# Design review: a nanobody against a chytrid BolA protein

A histidine on a target loop sits in the middle of this site, where the starting nanobody meets it with side chains from its framework, CDR2 and CDR3. The target is a BolA protein from Chytridiomycetes, possibly a single domain of it. Every structure here is computed, and every statement about binding is inferred from those models, with nothing measured.

Target sequence: MPGPMYSRIEEKLRTALQPTTLEIVDDSAKHKGHAAMRGVTGGETHFRVTAVSPKFEGKPAVQRHKLVYEILDQELKNGLHALSITAKTPAEYQKLQGS

Starting nanobody: EVQLVESGGGLVQPGGSLRLSCVGSGRNASIYHGGWYRQAPGQEPEFLARILEGDYPNYADSVKGRFTISRDLAKSTVYLQMDYLKPEDTAVYYCNAVGAYSWEEAWGQGTQVTVSS

Here is the predicted structure of the unmutated complex.
């Protein structure tokens, strides 16, 4: 069952990017906690996102990543520690599916 | 496994500045995301800043405009420049990093910052 960070990421990315494909993986690693940081190290902290959207057309990869960071600014401040982004146009994604 | 060590803390008067350093070492010391948190006694830890891919910074509202995060990838070091320090900035400051290969979070042991007249 997806947690609250997953749902927030999905809602914000769907709203902002209107993607033709959106895949979100909660990849939060189990790791040994730092005693002073226990409240920070638990929960949904590591995500991998694949977003396919026509809104990426004409943008180099750095600009696509910056756009995603801007969309998720509040989440990055509030518990999202690591975000790996794959950002493609529909044409780019269709070529990958054809291989 | 990456190991992180903070330095640069100390005693400073209100209005002063400090620059914190966080040095990564070990087998996979490459840093993907670097960040800073602080914890005052009896309080929950507070996020301060994170530096993301492409040197994109993200700041907590409480420190925006006063703190600046940066990094030097060749030295595996993340910095926090703290200006216009106030007594409420007194805390233990912790760095963290997510390794470029391991995708695991590492934390430093902390450095004390005290802002007092």
């Amino acid at each position: 069952m997806p947690g609250p960070m997953y749902s927030r990421i999905e809602e914000k990315l769907r709203t902002a990017l209107q993607p033709t494909t959106l895949e979100i993986v909660d990849d939060s690693a189990k790791h040994k906690g730092h005693a002073a940081m226990r409240g920070v190290t638990g929960g949904e902290t590591h995500f991998r996102v694949t977003a396919v959207s026509p809104k990426f057309e004409g943008k180099p990869a750095v600009q696509r990543h910056k756009l995603v960071y801007e969309i998720l600014d509040q989440e990055l401040k509030n518990g999202l520690h690591a975000l790996s982004i794959t950002a493609k146009t529909p044409a780019e994604y269709q070529k990958l599916q054809g291989s | 496994e990456v190991q992180l060590v903070e330095s640069g803390g100390g005693l400073v008067q209100p209005g002063g500045s400090l620059r914190l350093s966080c040095v990564g070492s070990g087998r996979n010391a490459s840093i993907y995301h670097g960040g800073w948190y602080r914890q005052a006694p009896g309080q929950e830890p507070e996020f301060l800043a994170r530096i993301l891919e492409g040197d994109y910074p993200n700041y907590a509202d409480s420190v925006k405009g006063r703190f600046t995060i940066s990094r030097d990838l060749a030295k595996s070091t993340v910095y926090l420049q703290m200006d216009y320090l106030k007594p409420e900035d007194t805390a233990v400051y912790y760095c963290n990093a997510v390794g470029a290969y391991s995708w695991e979070e590492a934390w430093g042991q902390g450095t004390q910052v005290t802002v007092s007249s």

Numbering is sequential along each chain and follows no antibody scheme. The central histidine is target His81. Each step makes one change to the parent, meaning the best design so far.

## Step 1: Leu52→Ile

The binder bearing Leu52→Ile is predicted to stick to the target less well than the parent. Leu52, in CDR2, rests against target Tyr69 and Leu76, and the isoleucine variant yields no reliable pose. The two side chains are equal in size, so branching nearer the backbone may be what spoils the fit.

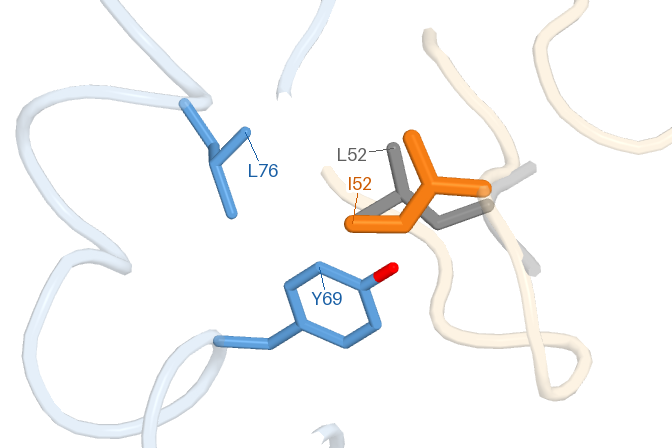
Leu52→Ile beside target Tyr69 and Leu76, with the old side chain gray, the new one orange and target residues blue. Dashes in these pictures mark polar contacts in a single prediction; a bond that most other predictions lack is treated as absent in the text.

## Step 2: Tyr32→His

With Tyr32→His, the binder underperforms the parent in the prediction. Tyr32, in CDR1, only grazes target strand residues Leu83 and Ser84. The variant cannot be placed with confidence, but a smaller, more polar ring is plausibly a poor neighbour for the leucine.

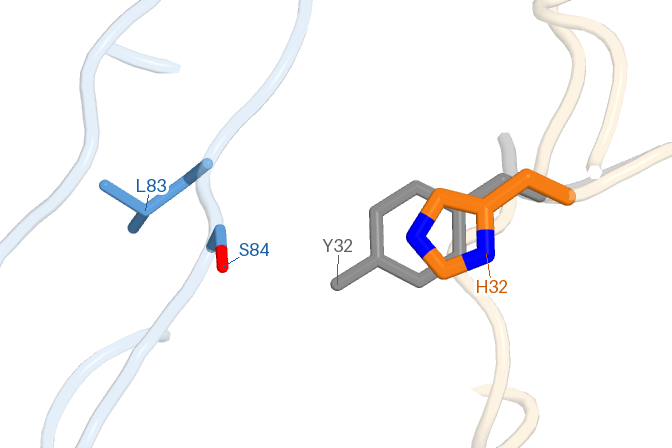
Tyr32→His, laid onto the parent's pose, near target Leu83 and Ser84.

## Step 3: Tyr32→Phe

In the models, Tyr32→Phe appears to boost binding. Phenylalanine brushes target Leu83 and Ser84 as lightly as tyrosine does, so the contacts do not explain the gain. Removing the hydroxyl may suit a nonpolar setting. This design becomes the parent.

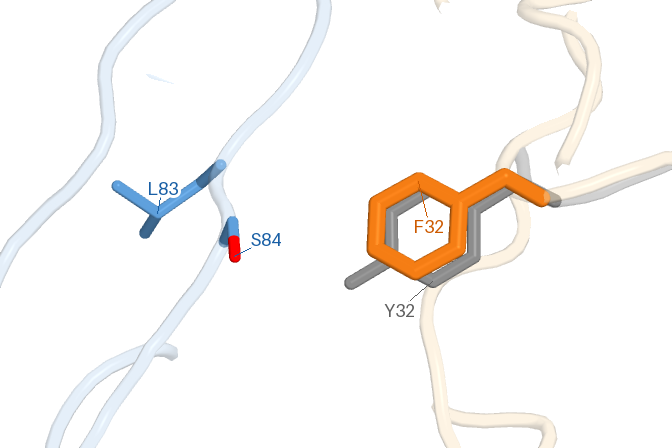
Tyr32→Phe near target Leu83 and Ser84.

## Step 4: Arg50→Leu

The predicted outcome of Arg50→Leu is a large loss of affinity. Arg50, in CDR2, hydrogen bonds to the backbone of target Leu76 and lies against His81. Leucine has neither the reach nor the donor groups for that bond, a likely reason the variant finds no convincing pose.

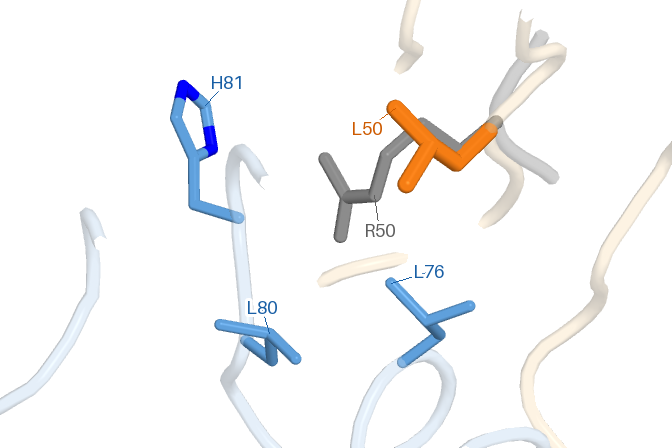
Arg50→Leu among target Leu76, Leu80 and His81.

## Step 5: Leu52→Tyr

The binder carrying Leu52→Tyr is expected to hold the target more weakly than the parent. No dependable pose replaces the leucine's packing on target Tyr69 and Leu76. A large, rigid ring may not fit this space.

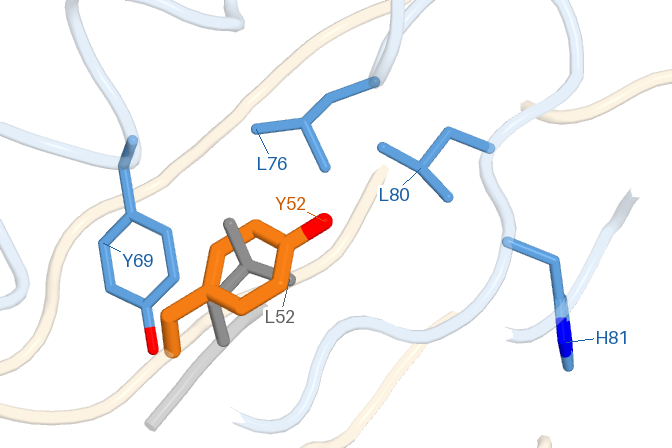
Leu52→Tyr among target Tyr69, Leu76, Leu80 and His81.

## Step 6: Asn58→Ile

The binder with Asn58→Ile is predicted to outbind the parent. Asn58, in CDR2, hydrogen bonds to target Asp73 and touches Leu76. Isoleucine gives up the bond but packs against both Leu76 and Lys77, while binder Phe32 settles onto target Leu83. Nonpolar contact with the leucine, and perhaps the lysine's hydrocarbon stem, seems worth more than a bond that water can replace. The change is carried forward.

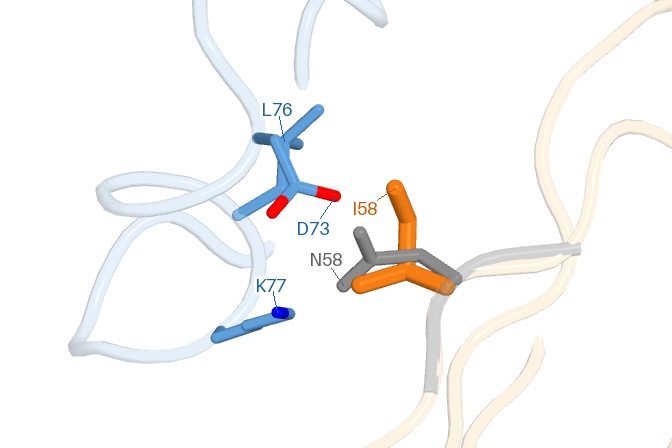
Asn58→Ile beside target Asp73, Leu76 and Lys77.

## Step 7: Glu53→Met

Glu53→Met appears neutral for computed binding. Glu53, in CDR2, hydrogen bonds to target His65 and, through a backbone bond, to Tyr69. Methionine merely skims Tyr69, which suggests those bonds add little net strength. The parent keeps its glutamate.

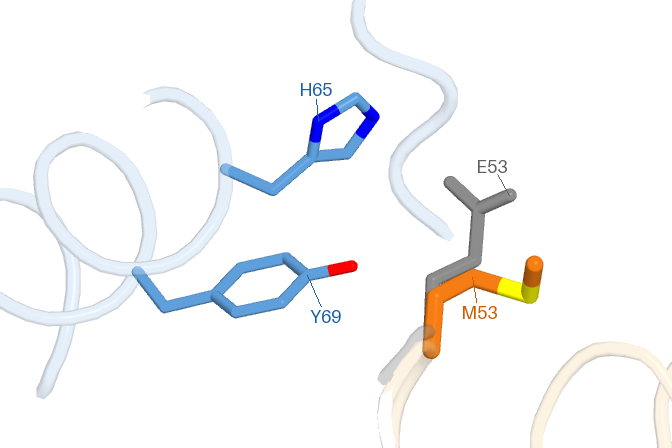
Glu53→Met beside target His65 and Tyr69.

## Step 8: Leu52→Phe

For Leu52→Phe, the prediction is a loss of affinity. The ring still meets target Tyr69 and Leu76, but binder Arg50 loses its bond to the Leu76 backbone, and Phe32 comes away from Leu83 and Ser84. The extra bulk seems to preserve local contact at the expense of the surrounding interface.

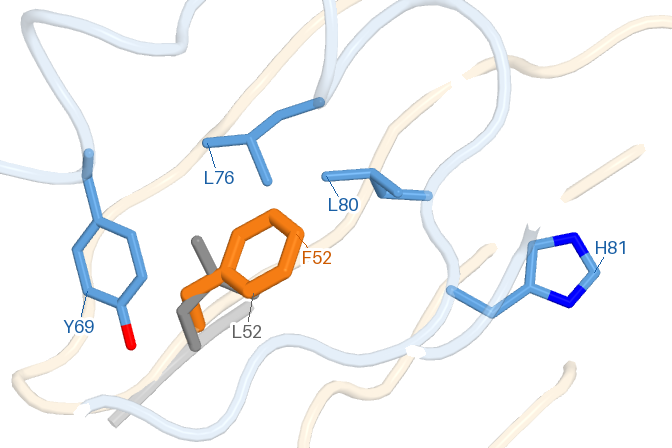
Leu52→Phe among target Tyr69, Leu76, Leu80 and His81.

## Step 9: Tyr56→Ala

The binder bearing Tyr56→Ala is modelled as sticking far less well than the parent. Tyr56, in CDR2, lies along a target helix across Lys66, Tyr69 and Glu70. Alanine leaves no trustworthy pose, probably because a methyl group cannot cover that surface.

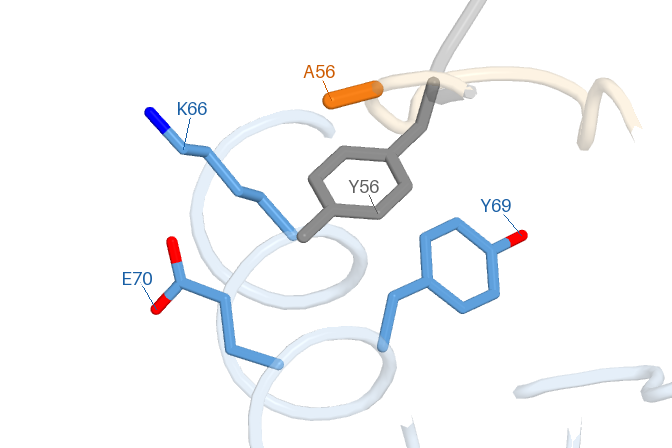
Tyr56→Ala, laid onto the parent's pose, beside target Lys66, Tyr69 and Glu70.

## Step 10: His33→Met

The binder with His33→Met roughly matches the parent in predicted binding. His33, in CDR1, hydrogen bonds to the backbone of target His81 and contacts Ala82 and Leu83. Methionine keeps the packing without the bond, and binder Phe32 loses its hold on Leu83 and Ser84. A nonpolar chain may offset those losses, but His33 stays.

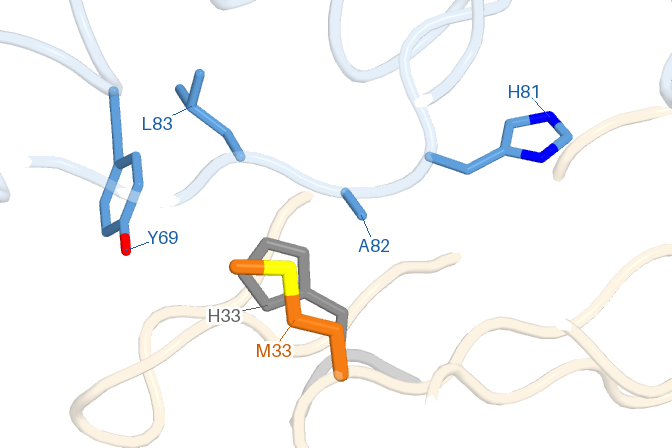
His33→Met among target Tyr69, His81, Ala82 and Leu83.

## Step 11: Phe32→Ser

By the models, Phe32→Ser appears to compromise binding severely. The parent's ring packs against target Leu83 and Ser84, whereas the serine variant has no credible pose. Together with the histidine and tyrosine results, this points to a preference for a large nonpolar side chain.

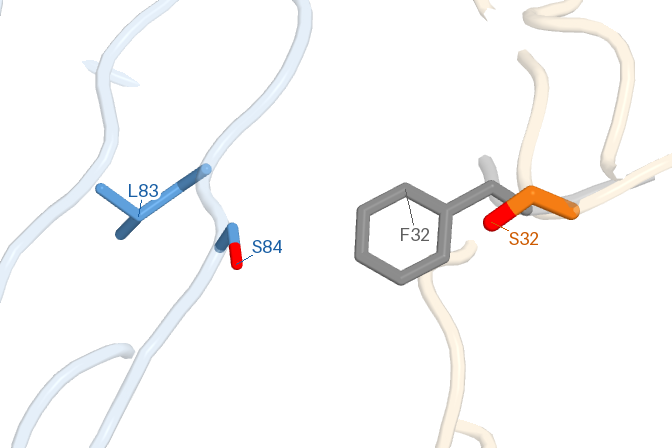
Phe32→Ser, laid onto the parent's pose, near target Leu83 and Ser84.

## Step 12: Leu52→Glu

Leu52→Glu brings a predicted drop in affinity. Glutamate keeps contact with target Tyr69 but not Leu76. Binder Tyr37, Arg50 and Trp107 gain contacts with His81, while His33 loses its bond to that residue's backbone and Phe32 leaves Leu83 and Ser84. A charge probably suits this hydrophobic spot poorly, and since Ile, Tyr and Phe also fall short, shape seems to matter as well.

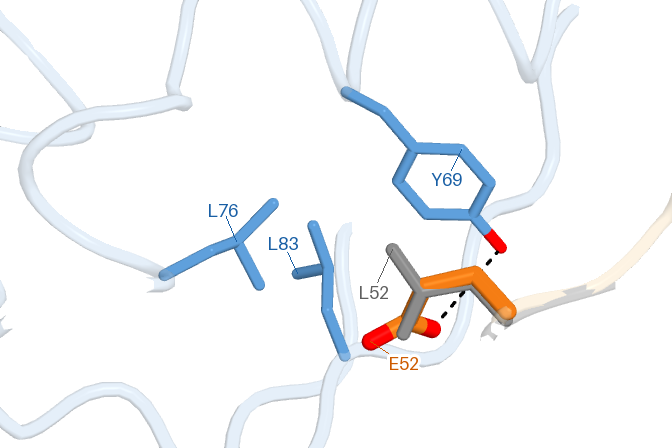
Leu52→Glu near target Tyr69, Leu76 and Leu83.

## Step 13: Ile58→Glu

The binder carrying Ile58→Glu is expected to grip the target much more weakly than the parent. Isoleucine sits against target Leu76 and Lys77, and the glutamate variant cannot be docked reliably. Although the lysine offers an opposite charge, a carboxylate may be disfavored beside Leu76 and acidic Asp73.

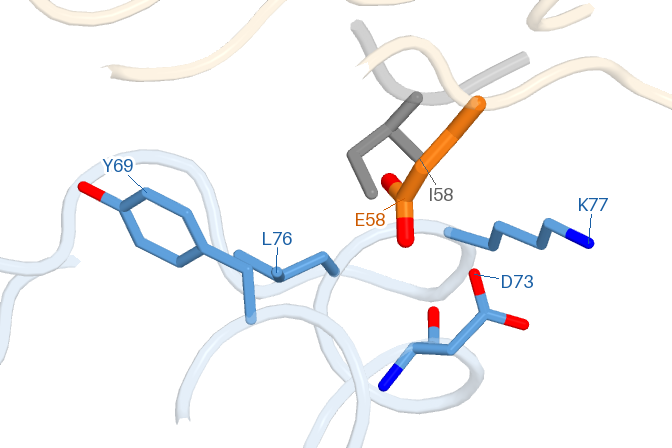
Ile58→Glu among target Tyr69, Asp73, Leu76 and Lys77.

## Step 14: Gly54→Phe

With Gly54→Phe, the binder is predicted to outbind the parent by a wide margin. Gly54, in CDR2, makes no consistent contact with the target. Phenylalanine reaches helix residues Ala61, Val62 and His65, and binder Glu53 now packs on His65 too. Covering this previously unused, largely nonpolar patch is the likely source of the gain. This design is the new parent.

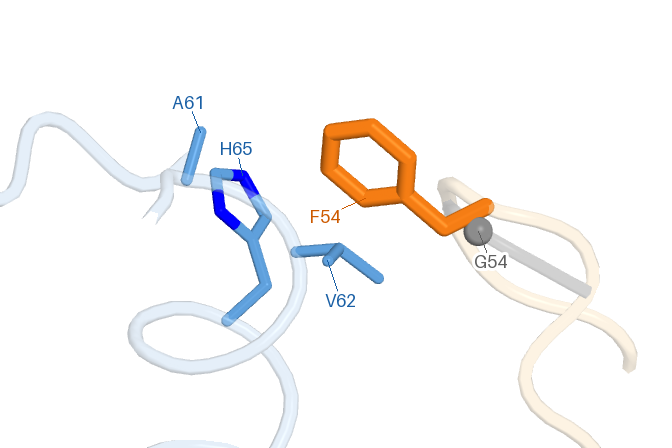
Gly54→Phe beside target Ala61, Val62 and His65.

## Step 15: Arg50→Phe

In the prediction, Arg50→Phe appears to weaken binding. The ring retains contact with target His81 but cannot bond to the Leu76 backbone. Elsewhere, binder Tyr37, Ala100 and Trp103 gain contacts with target His81, Ser84 and His31 respectively, while Phe32 loses Leu83 and Ser84 and His33 loses Leu83. Both replacements for arginine lack its donor groups, which supports a role for the backbone bond.

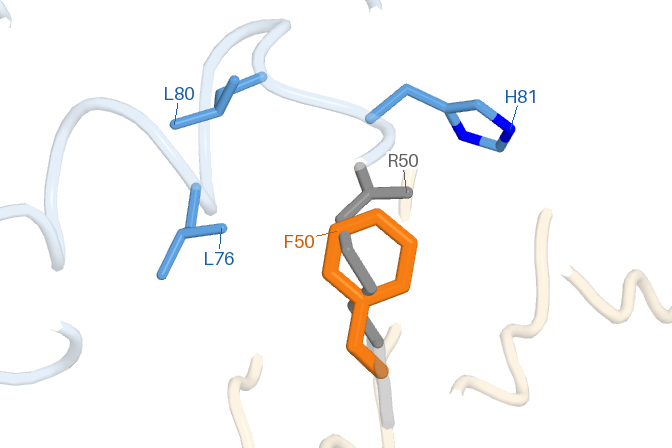
Arg50→Phe among target Leu76, Leu80 and His81.

## Step 16: Ile58→Phe

The computed outcome of Ile58→Phe is a steep loss of affinity. The ring touches more of the target, adding Tyr69 and Asp73 to Leu76 and Lys77. However, binder Asp61 loses its salt bridge to Lys77, His33 its bond to the His81 backbone, and Phe32 its packing on Leu83. The larger side chain seems to push other parts of the binder out of position.

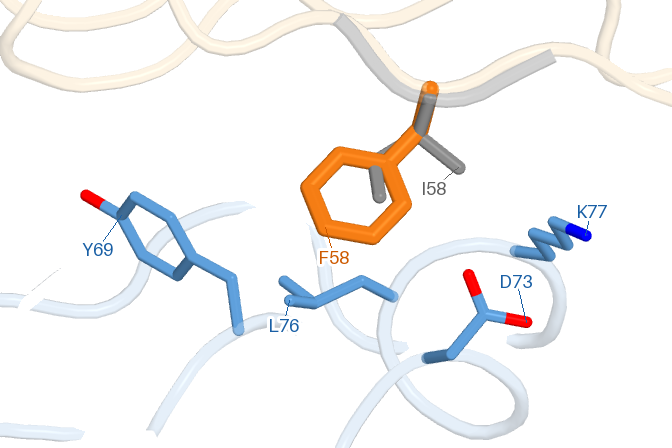
Ile58→Phe among target Tyr69, Asp73, Leu76 and Lys77.

## Step 17: Phe54→Leu

The binder bearing Phe54→Leu is predicted to stick less well than the parent. Leucine still contacts target Val62 and His65 but misses Ala61. The broader aromatic ring probably covers this patch more fully.

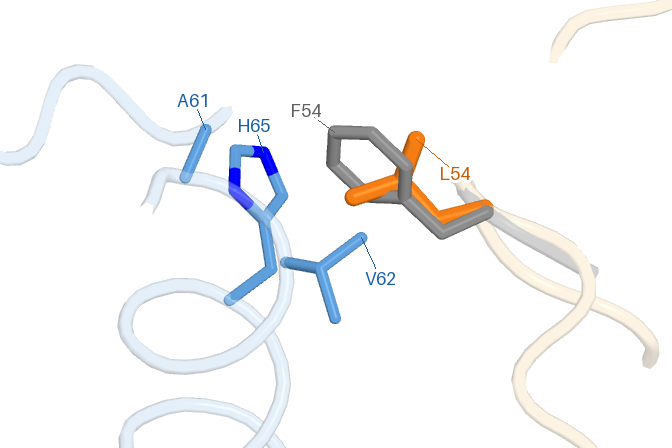
Phe54→Leu beside target Ala61, Val62 and His65.

## The final design

The best design comes from step 14 and carries Tyr32→Phe, Gly54→Phe and Asn58→Ile. Its interface is modelled with confidence, and its predicted binding is far better than that of the starting nanobody.

Final nanobody: EVQLVESGGGLVQPGGSLRLSCVGSGRNASIFHGGWYRQAPGQEPEFLARILEFDYPIYADSVKGRFTISRDLAKSTVYLQMDYLKPEDTAVYYCNAVGAYSWEEAWGQGTQVTVSS

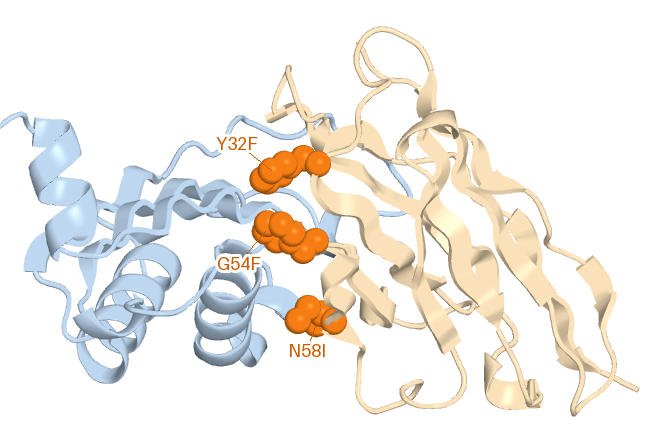
The whole final complex, with the target pale blue, the binder pale orange and the side chains that differ from the start as orange spheres.

## What this target wants

The predictions favor well-fitted nonpolar side chains from CDR2 along the target's helices. That means phenylalanine at binder position 54 over target Ala61, Val62 and His65, tyrosine at 56 against Lys66 and Tyr69, leucine at 52 against Tyr69 and Leu76, and isoleucine at 58 against Leu76 and Lys77. In CDR1, they favor phenylalanine at 32 beside target Leu83 and Ser84. At binder position 50 they favor arginine, which can bond to the target's Leu76 backbone while lying on His81. Positions 33 and 53 each accept methionine without predicted benefit.

The rest of the interface is untested. It includes binder Tyr37 and Glu105 bonded to target His81, Asp61 paired with Lys77, Trp103 on the target's strands, and Trp107 against His34, Met37, Val40 and Thr41.

In the binder, the predictions argue against smaller side chains at 32, 54 and 56, nonpolar replacements at 50, isoleucine at 52, and glutamate or aromatic rings at 52 and 58. Added bulk is favored where it covers open target surface, as at 54, and disfavored where it appears to displace existing contacts.